An arginine on a strand of the target lay against the nanobody's CDR3 loop, with acidic residues and a partly hydrophobic helix nearby. The target was a HicB family antitoxin of a type II toxin-antitoxin system from an unclassified Limosilactobacillus, possibly a single domain of it.

Target sequence: MTKVKYAALLEHKDGEYQLTFPDVLDASARGETKDDALENAKLALAITLNDMITHYESLPQARSLADLQRRYGGKEIINVEVDLDAY

Starting nanobody: QVQLQESGGGLVQAGGSLRVSCAASGRTRRIFATAWFRQAPGKEREFLAAMTVIGKTIYGDSVRGRFTISRDYAKNSVDLQLDGLRPEDTAVYYCAAATFFSLRFSERNFDYWGQGTQVTVSS

Co-folded model of the target and the binder:
């Protein structure tokens, strides 16, 4: 069981919800609702991180929520946790 | 940055076949889906087929059964096999990539586009 946690920035624009990961730049997702976007973001995160593992890359360091709130305080920030073995 | 390059277009007689190929370069880890669209003169761009990074395939209603999307591992490309071609299939065929995961395949869900390859079907 390999659980990892990264913060995502949540935005609503162009008629949909969008999630990006400041510490996992290749992962991003969209959805019609917050819940859809979050579920898609978990999958995008797991796909990106497992690809890094397959290519023997170190996983990015996750910054603390406090650090990210200081840098991105005008945006909604949520922690996303995924079990990499479940994907 | 992701760059897409189509190839394999050309002139073919009705009933014939072509294979068009899409090669991606740049930050390809960002690609979560690759799709084929086409646009005939004076018409809107039409979705044909998509393949997700996990291998799921999706087809547009008008071409299901005639066109087949696949990944060519020898060429590292996403290909569309065009069979049973008709003059109304004449169009520019575009490759597109989505760099976000959404499981939605309308034109707005693709953020990188190739320049297109012309397919012309003569009677």
């Amino acid at each position: 069981m390999t659980k990892v946690k990264y913060a995502a920035l949540l935005e609503h624009k162009d008629g949909e919800y969008q999630l990006t990961f400041p510490d996992v730049l290749d992962a991003s997702a969209r959805g019609e609702t917050k819940d859809d976007a979050l579920e898609n973001a978990k999958l995008a995160l797991a796909i990106t991180l497992n690809d890094m593992i397959t290519h023997y890359e170190s996983l990015p360091q996750a910054r603390s929520l406090a650090d990210l709130q200081r840098r991105y305080g005008g945006k909604e920030i949520i922690n996303v946790e995924v079990d990499l073995d479940a994907y | 940055q992701v760059q897409l390059q189509e190839s394999g277009g050309g002139l073919v007689q009705a009933g014939g076949s072509l294979r068009v190929s899409c090669a991606a370069s740049g930050r390809t880890r960002r690609i979560f889906a690759t799709a084929w669209f086409r646009q005939a003169p004076g018409k809107e761009r039409e979705f044909l087929a998509a393949m997700t990074v996990i291998g799921k395939t999706i087809y547009g209603d008008s071409v299901r059964g005639r066109f087949t999307i696949s990944r060519d591992y020898a060429k590292n490309s996403v290909d569309l096999q065009l069979d049973g071609l008709r003059p109304e299939d004449t169009a520019v065929y575009y490759c597109a990539a989505a760099t976000f995961f959404s499981l939605r395949f309308s034109e707005r869900n693709f953020d990188y586009w190739g320049q297109g390859t012309q397919v012309t079907v003569s009677s």

Every structure and effect described here came from computed models of the interface, not from measurement. Residues were numbered sequentially along each chain, without an antibody numbering scheme.

In the starting model, binder residues 99 to 102 in CDR3 ran along the target strand formed by Ser28, Ala29 and that arginine, Arg30. Arginines in CDR1 and CDR3 paired with target carboxylates, while binder Phe32 and Val53 rested on the helix. This design was the first baseline, the running best from which each variant was made and against which it was compared.

With p.Phe100Trp and p.Arg108Gln in CDR3, predicted binding stayed about the same. The larger Trp100 kept the packing on target Ser28, Ala29 and Arg30 and reached Gln18 and Thr20. Gln108 gave up a hydrogen bond to the target's Asp14 backbone and a salt bridge to Glu16. Added packing may have offset the lost polar contacts. Neither change was kept.

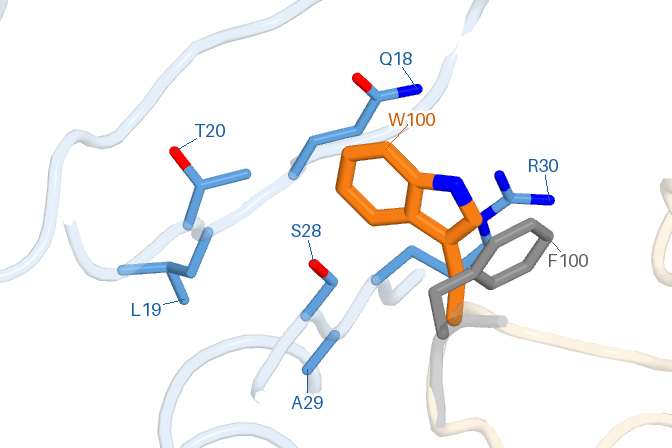
The change p.Phe100Trp is shown with the old side chain gray, the new one orange and target residues, including Gln18, Thr20 and Arg30, blue. Each close-up shows one of several predicted models, with close polar atoms joined by dashes; a bond that most other predictions lack is treated as absent in the text.

The CDR3 pair p.Phe101Trp and p.Ser102Thr performed on a par with the baseline in silico and was not retained. Trp101 preserved the backbone hydrogen bonds to target Ser28 and Arg30 and the packing on Asn40 and Leu43, adding Ile47. Thr102 only grazed target Arg30, where serine had packed. The helix apparently had room for a larger ring.

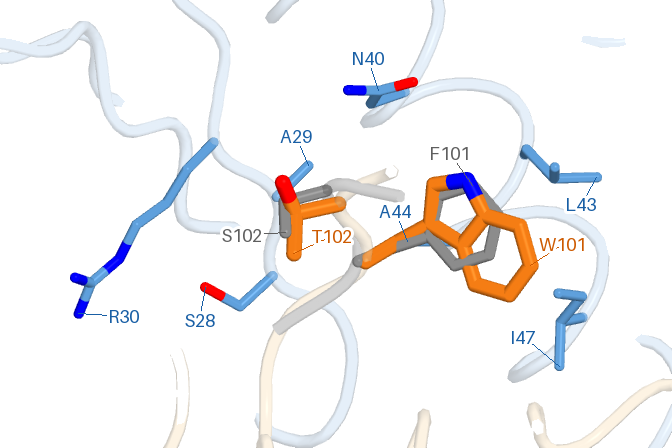
The changes p.Phe101Trp and p.Ser102Thr appear with target Arg30, Asn40, Leu43 and Ile47.

Combining p.Phe100Gln with p.Phe101Trp was strongly disfavored by the calculation. The phenylalanines had covered the target's strand and adjoining helix, and the variant could not be placed reliably. The earlier tolerance of Trp101 cast suspicion on the flexible, polar Gln100, or on the combination.

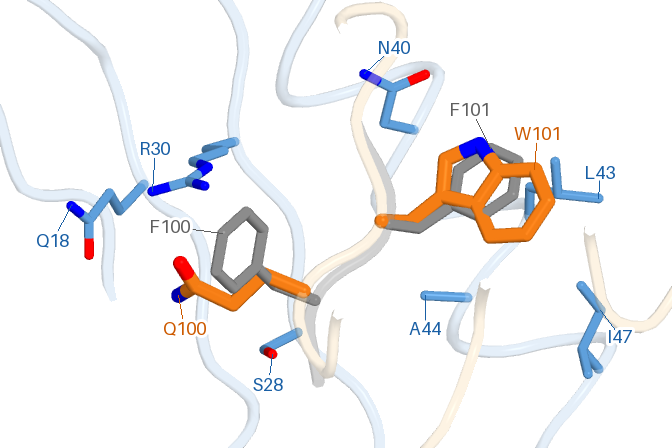
Target Ser28, Arg30 and Leu43 are drawn around p.Phe100Gln and p.Phe101Trp.

The variant carrying p.Arg30His in CDR1 and p.Phe100Ser in CDR3 was predicted to bind better and became the baseline. Binder His30 packed on target Asp26 as the arginine had. Ser100 still lay against the strand and added a hydrogen bond to target Arg30, while binder Asn109 gained one to Glu16. These bonds may have outweighed the loss of binder Phe32's contact with Ile47 and Thr99's bond to Ser28, though neither change could be credited alone.

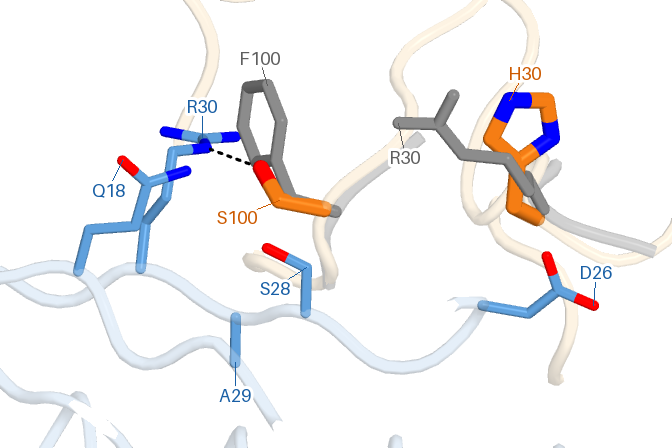
The changes p.Arg30His and p.Phe100Ser appear beside target Asp26, Ser28 and Arg30.

Introducing p.Arg29Asn in CDR1 and p.Arg108Asn in CDR3 gave what was expected to be a much weaker binder. Binder Arg29 had formed salt bridges with target Asp51 and Glu57, and Arg108 had bonded to the Asp14 backbone. No dependable complex emerged, plausibly because a short, neutral asparagine could replace neither arginine's reach nor its charge.

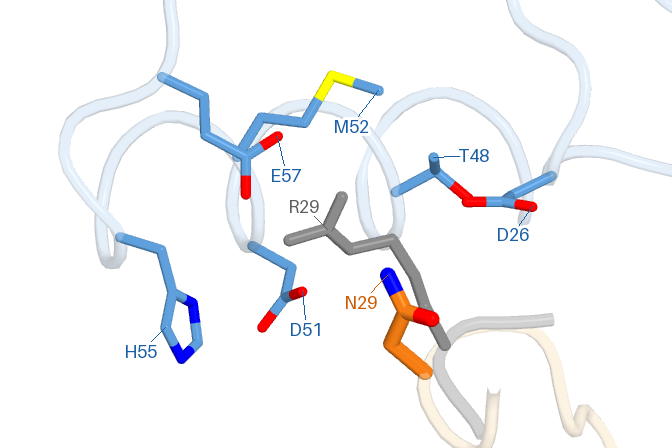
The p.Arg29Asn variant is overlaid on the earlier design's pose, near target Asp26, Asp51 and Glu57.

With p.Ser100Trp and p.Ser102Trp, the nanobody underperformed badly in silico. Both CDR3 serines had fitted against target Arg30, and their replacement left the binding mode uncertain. Trp100 had been tolerated in another setting, so crowding at position 102, or from both indoles together, seemed the likelier cause.

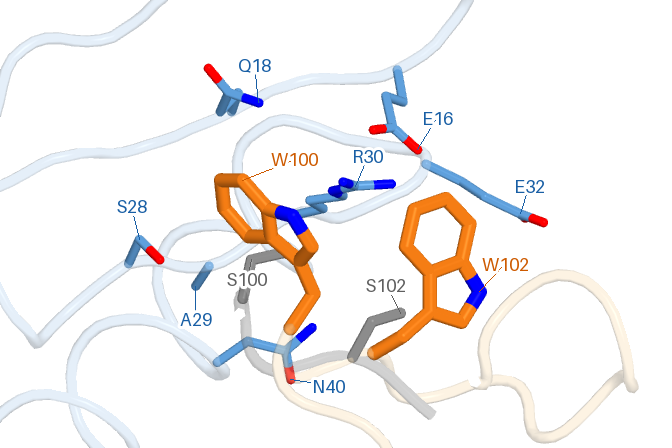
The changes p.Ser100Trp and p.Ser102Trp are shown with target Ser28, Arg30 and Glu32.

The changes p.Phe32Asp in CDR1 and p.Asn109Ile in CDR3 made predicted binding far worse. Binder Phe32 had packed on target Ala27 and Ala44, and Asn109 had hydrogen-bonded to Glu16 and Arg30. The new contacts could not be trusted, but both changes looked chemically mismatched: a carboxylate facing a nonpolar patch, and a hydrocarbon between charged partners.

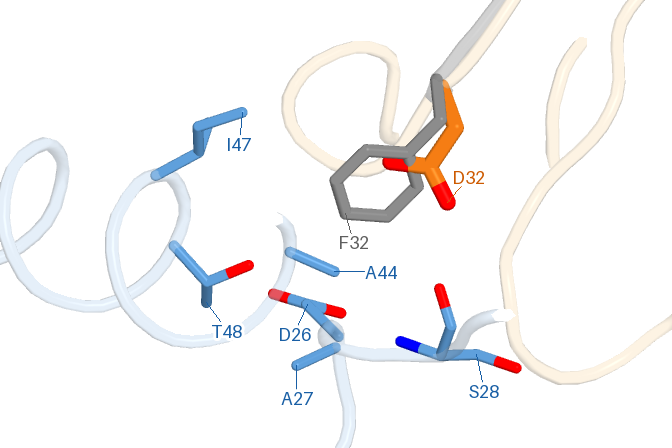
The p.Phe32Asp variant is laid onto the earlier design's pose, beside target Ala27, Ala44 and Ile47.

A variant with p.Ile54Phe in CDR2 and p.Asn109Asp in CDR3 was heavily disfavored by the calculation and had no well-defined placement. Binder Ile54 had packed on target Leu43, where a ring might have been too bulky. Asp109 would have brought negative charge close to target Glu16. Either could have been responsible.

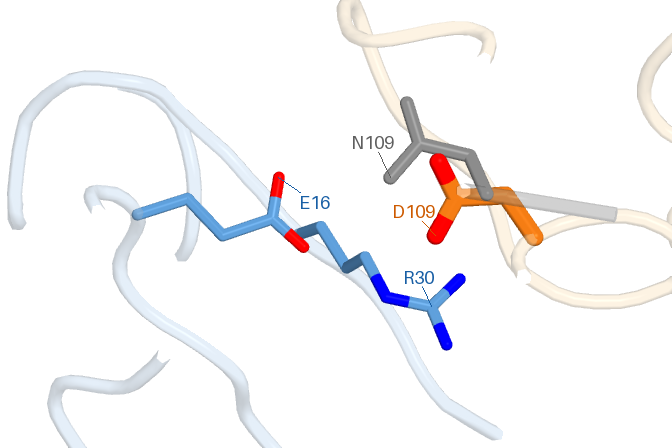
Target Glu16 and Arg30 are drawn with p.Asn109Asp.

On its own, p.Arg104Lys in CDR3 outperformed the baseline in silico and was carried forward. Like arginine, Lys104 packed on target Glu32, formed a salt bridge with it and made a backbone hydrogen bond to Arg30. The gain belonged to this change, but the unaltered contacts did not explain it.

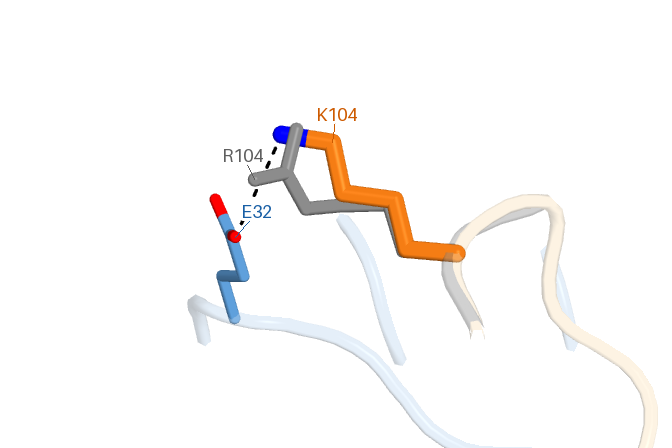
The change p.Arg104Lys is shown next to target Glu32.

Pairing p.Ser102Gly with the reversion p.Lys104Arg produced a design expected to be a far weaker binder. Binder Ser102 had packed on target Arg30 and Lys104 had paired with Glu32, whereas the variant found no convincing position. Arg104 had supported a defined complex before, which suggested that glycine did much of the damage by removing a contact and loosening CDR3.

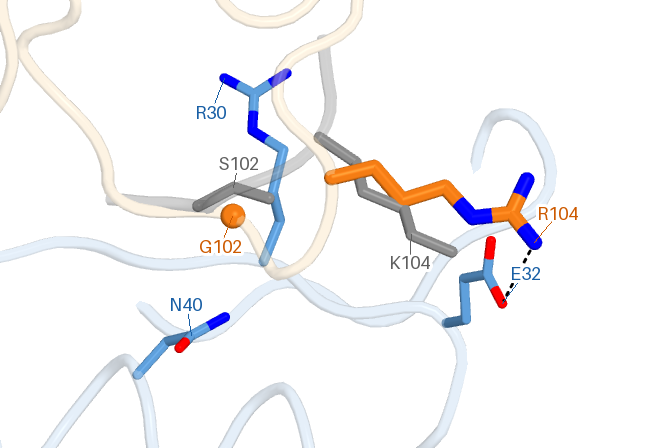
The changes p.Ser102Gly and p.Lys104Arg appear with target Arg30, Glu32 and Asn40.

The CDR3 changes p.Phe105Leu and p.Asn109Ser were together predicted to make binding much worse. Position 105 only brushed target Arg30 with either side chain. Ser109 kept a hydrogen bond to Arg30 but lost the packing there and the bond to Glu16, perhaps being too short to span both. Elsewhere, binder Phe32 came off Ala27, Ile54 off Leu43 and Ser100 off Ser28, although Ser100 gained a bond to the Ala29 backbone.

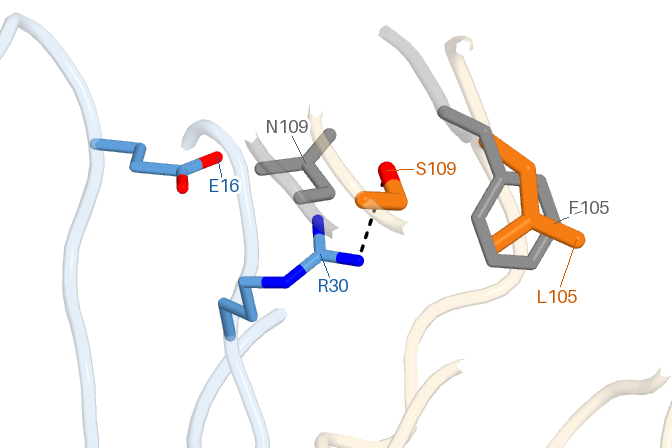
Target Glu16 and Arg30 are shown alongside p.Phe105Leu and p.Asn109Ser.

With p.Ser100Thr and p.Phe101Tyr, the design underperformed in silico by a wide margin. The original CDR3 residues had held the target strand, with Phe101 also packed on Asn40 and Leu43. Threonine's branch may have crowded the strand, or tyrosine's hydroxyl may have lacked a partner, but the model was too uncertain to tell.

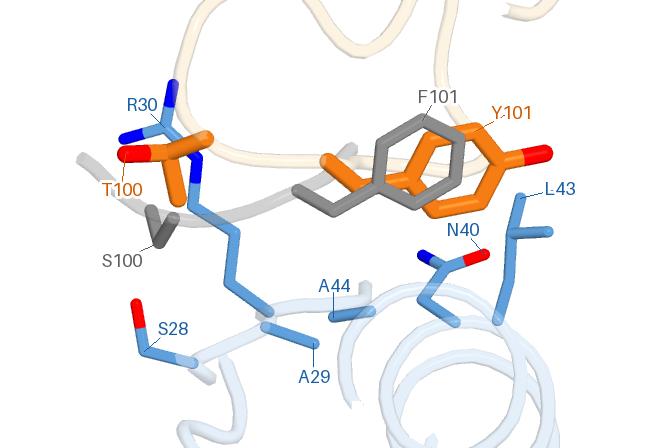
The changes p.Ser100Thr and p.Phe101Tyr are drawn among target Ser28, Arg30, Asn40 and Leu43.

For p.Arg29Asp in CDR1 with p.Ser100Gly in CDR3, the prediction was far weaker binding, with no settled orientation. Binder Arg29 had packed on target Asp26, Thr48 and Met52 while bridging Asp51 and Glu57, an acidic setting likely to repel aspartate. Glycine also removed the serine side chain that had lain against target Arg30.

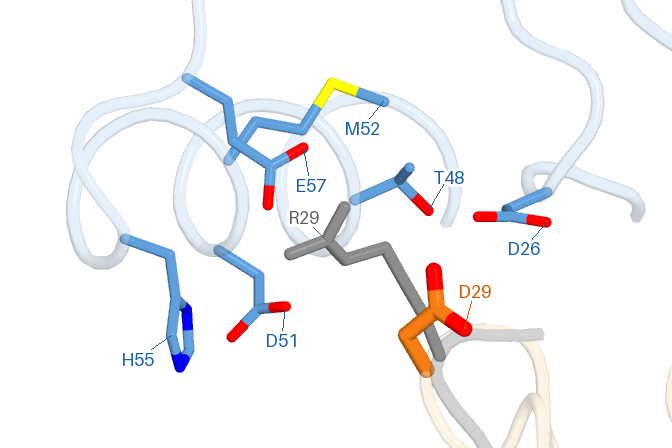
The p.Arg29Asp variant is superimposed on the earlier design's pose, with target Asp26, Asp51 and Glu57.

Together, p.Ser100Ala and p.Asn109His in CDR3 were favored by the calculation, and both entered the baseline. Ala100 kept the strand packing but gave up the hydrogen bond to target Arg30. His109 maintained asparagine's bonds to Glu16 and Arg30. Meanwhile, binder Ser102 gained a hydrogen bond to Arg30, and Arg108 regained its salt bridge to Glu16. The benefit may thus have come from a better-seated loop, with the share of each change unresolved.

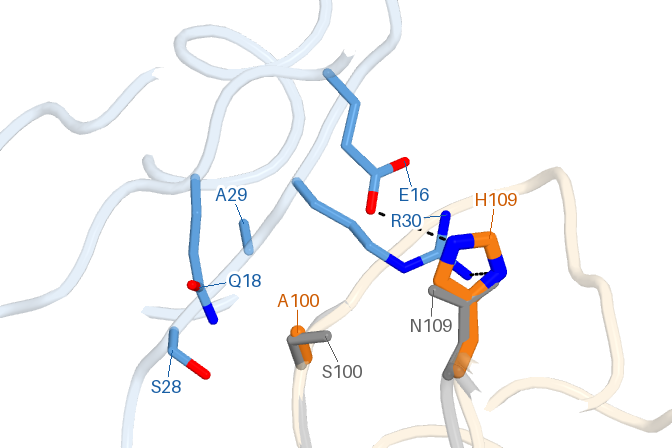
The changes p.Ser100Ala and p.Asn109His appear with target Glu16, Ser28 and Arg30.

The variant with p.Arg29Leu in CDR1 and p.Ser102Gly in CDR3 was predicted to bind far worse and could not be positioned with confidence. Leucine might have suited target Met52, but it could not supply the salt bridges to Asp51 and Glu57. Glycine removed a serine that had both packed on and bonded to target Arg30. Either loss could have mattered.

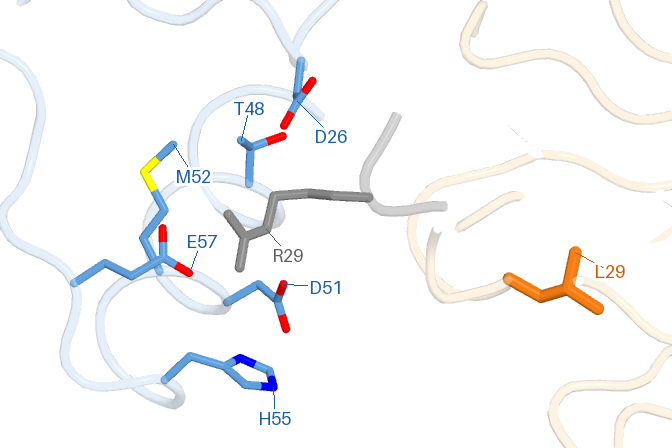
The p.Arg29Leu variant is set on the earlier design's pose, near target Asp51, Met52 and Glu57.

Making p.Val53Ile in CDR2 and p.Leu103Tyr in CDR3 left predicted binding essentially unchanged, and the baseline stood. The larger side chains turned marginal contacts into packing, Ile53 on target Ile47 and Tyr103 on Asn40. Binder Ser102 lost its hydrogen bond to Arg30, which may have cancelled any gain.

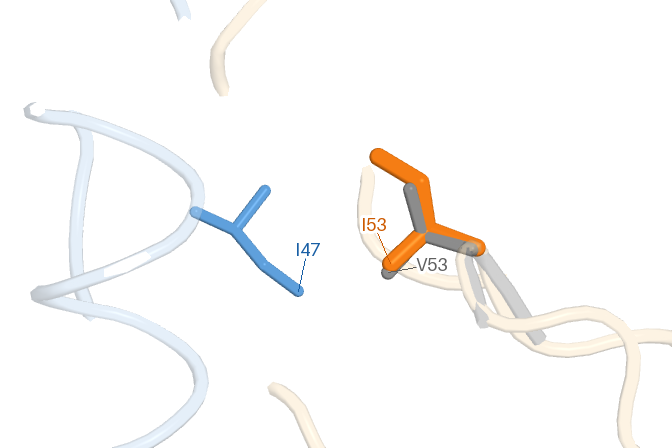
Target Ile47 is shown beside p.Val53Ile.

The single change p.Leu103Phe was neither favored nor disfavored by the calculation and was not adopted. The ring packed on target Asn40, which leucine had only skimmed, and binder Phe101 picked up a contact with Ala29. Extra packing from this CDR3 position appeared to count for little.

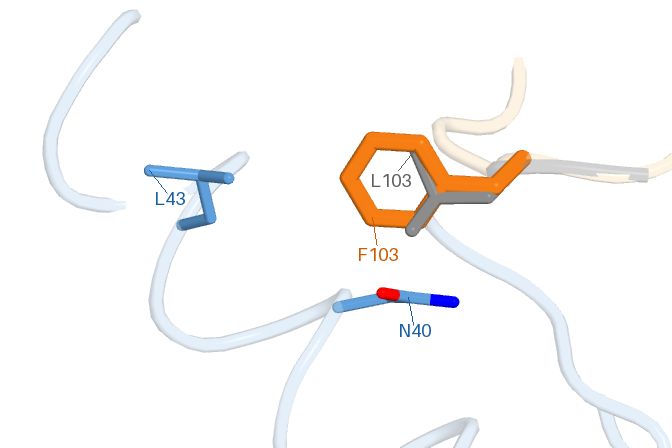
The change p.Leu103Phe is drawn with target Asn40 and Leu43.

With p.His109Glu alone, the nanobody was expected to be a weaker binder. Glu109 formed a salt bridge with target Arg30 but sat close to the like-charged Glu16, to which histidine had hydrogen-bonded. Binder Arg108 lost its salt bridge to Glu16, and Ser102 its bond to Arg30. Repulsion and these losses probably outweighed the new ion pair, and His109 stayed.

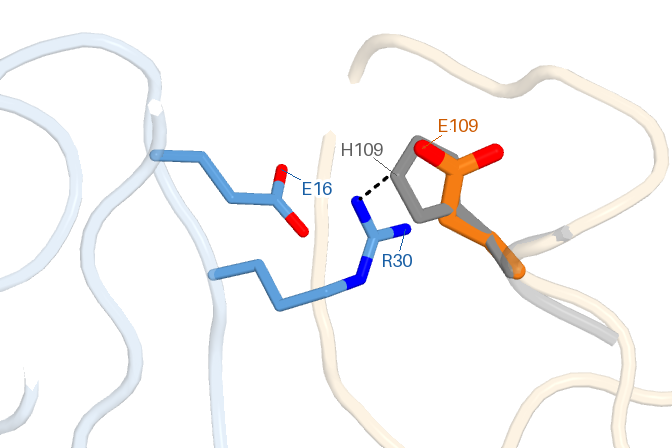
The change p.His109Glu appears with target Glu16 and Arg30.

The best design overall carried p.Arg30His, p.Phe100Ala, p.Arg104Lys and p.Asn109His. It was predicted to bind far better than the starting nanobody, and its interface was modelled with confidence.

Final sequence: QVQLQESGGGLVQAGGSLRVSCAASGRTRHIFATAWFRQAPGKEREFLAAMTVIGKTIYGDSVRGRFTISRDYAKNSVDLQLDGLRPEDTAVYYCAAATAFSLKFSERHFDYWGQGTQVTVSS

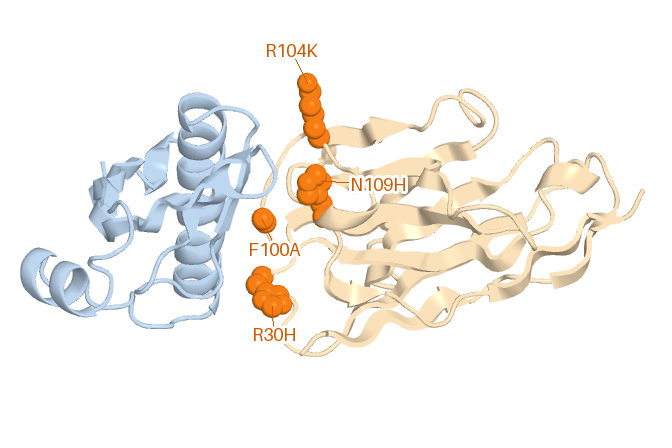
The whole final complex is shown with the target pale blue, the binder pale orange and side chains that differ from the start as orange spheres.

The predictions favored a binder whose CDR3 lay along the target strand and surrounded its Arg30. Binder Phe101 supplied backbone pairing and a ring against the helix; tryptophan was tolerated there in one pairing. The favored designs had alanine or serine at 100 and serine at 102, although small size alone was no guarantee. Lysine was preferred to arginine at 104, opposite target Glu32. Position 109 suited histidine or asparagine, able to hydrogen-bond to both target Glu16 and Arg30, while binder Arg108 engaged Asp14 and Glu16.

In CDR1, the predictions favored keeping positive charge against the acidic surface, with binder Arg27 at target Asp26 and Arg29 at Asp51 and Glu57. Hydrophobic Phe32, along with Ile54 in CDR2, covered the target helix. The calculations argued directly against glutamate at 109, and showed no reward for extra bulk at 53 or 103. Less certainly, because those changes came in pairs, they argued against replacing binder Arg29, putting an acid at 32, or placing glycine or tryptophan at 102.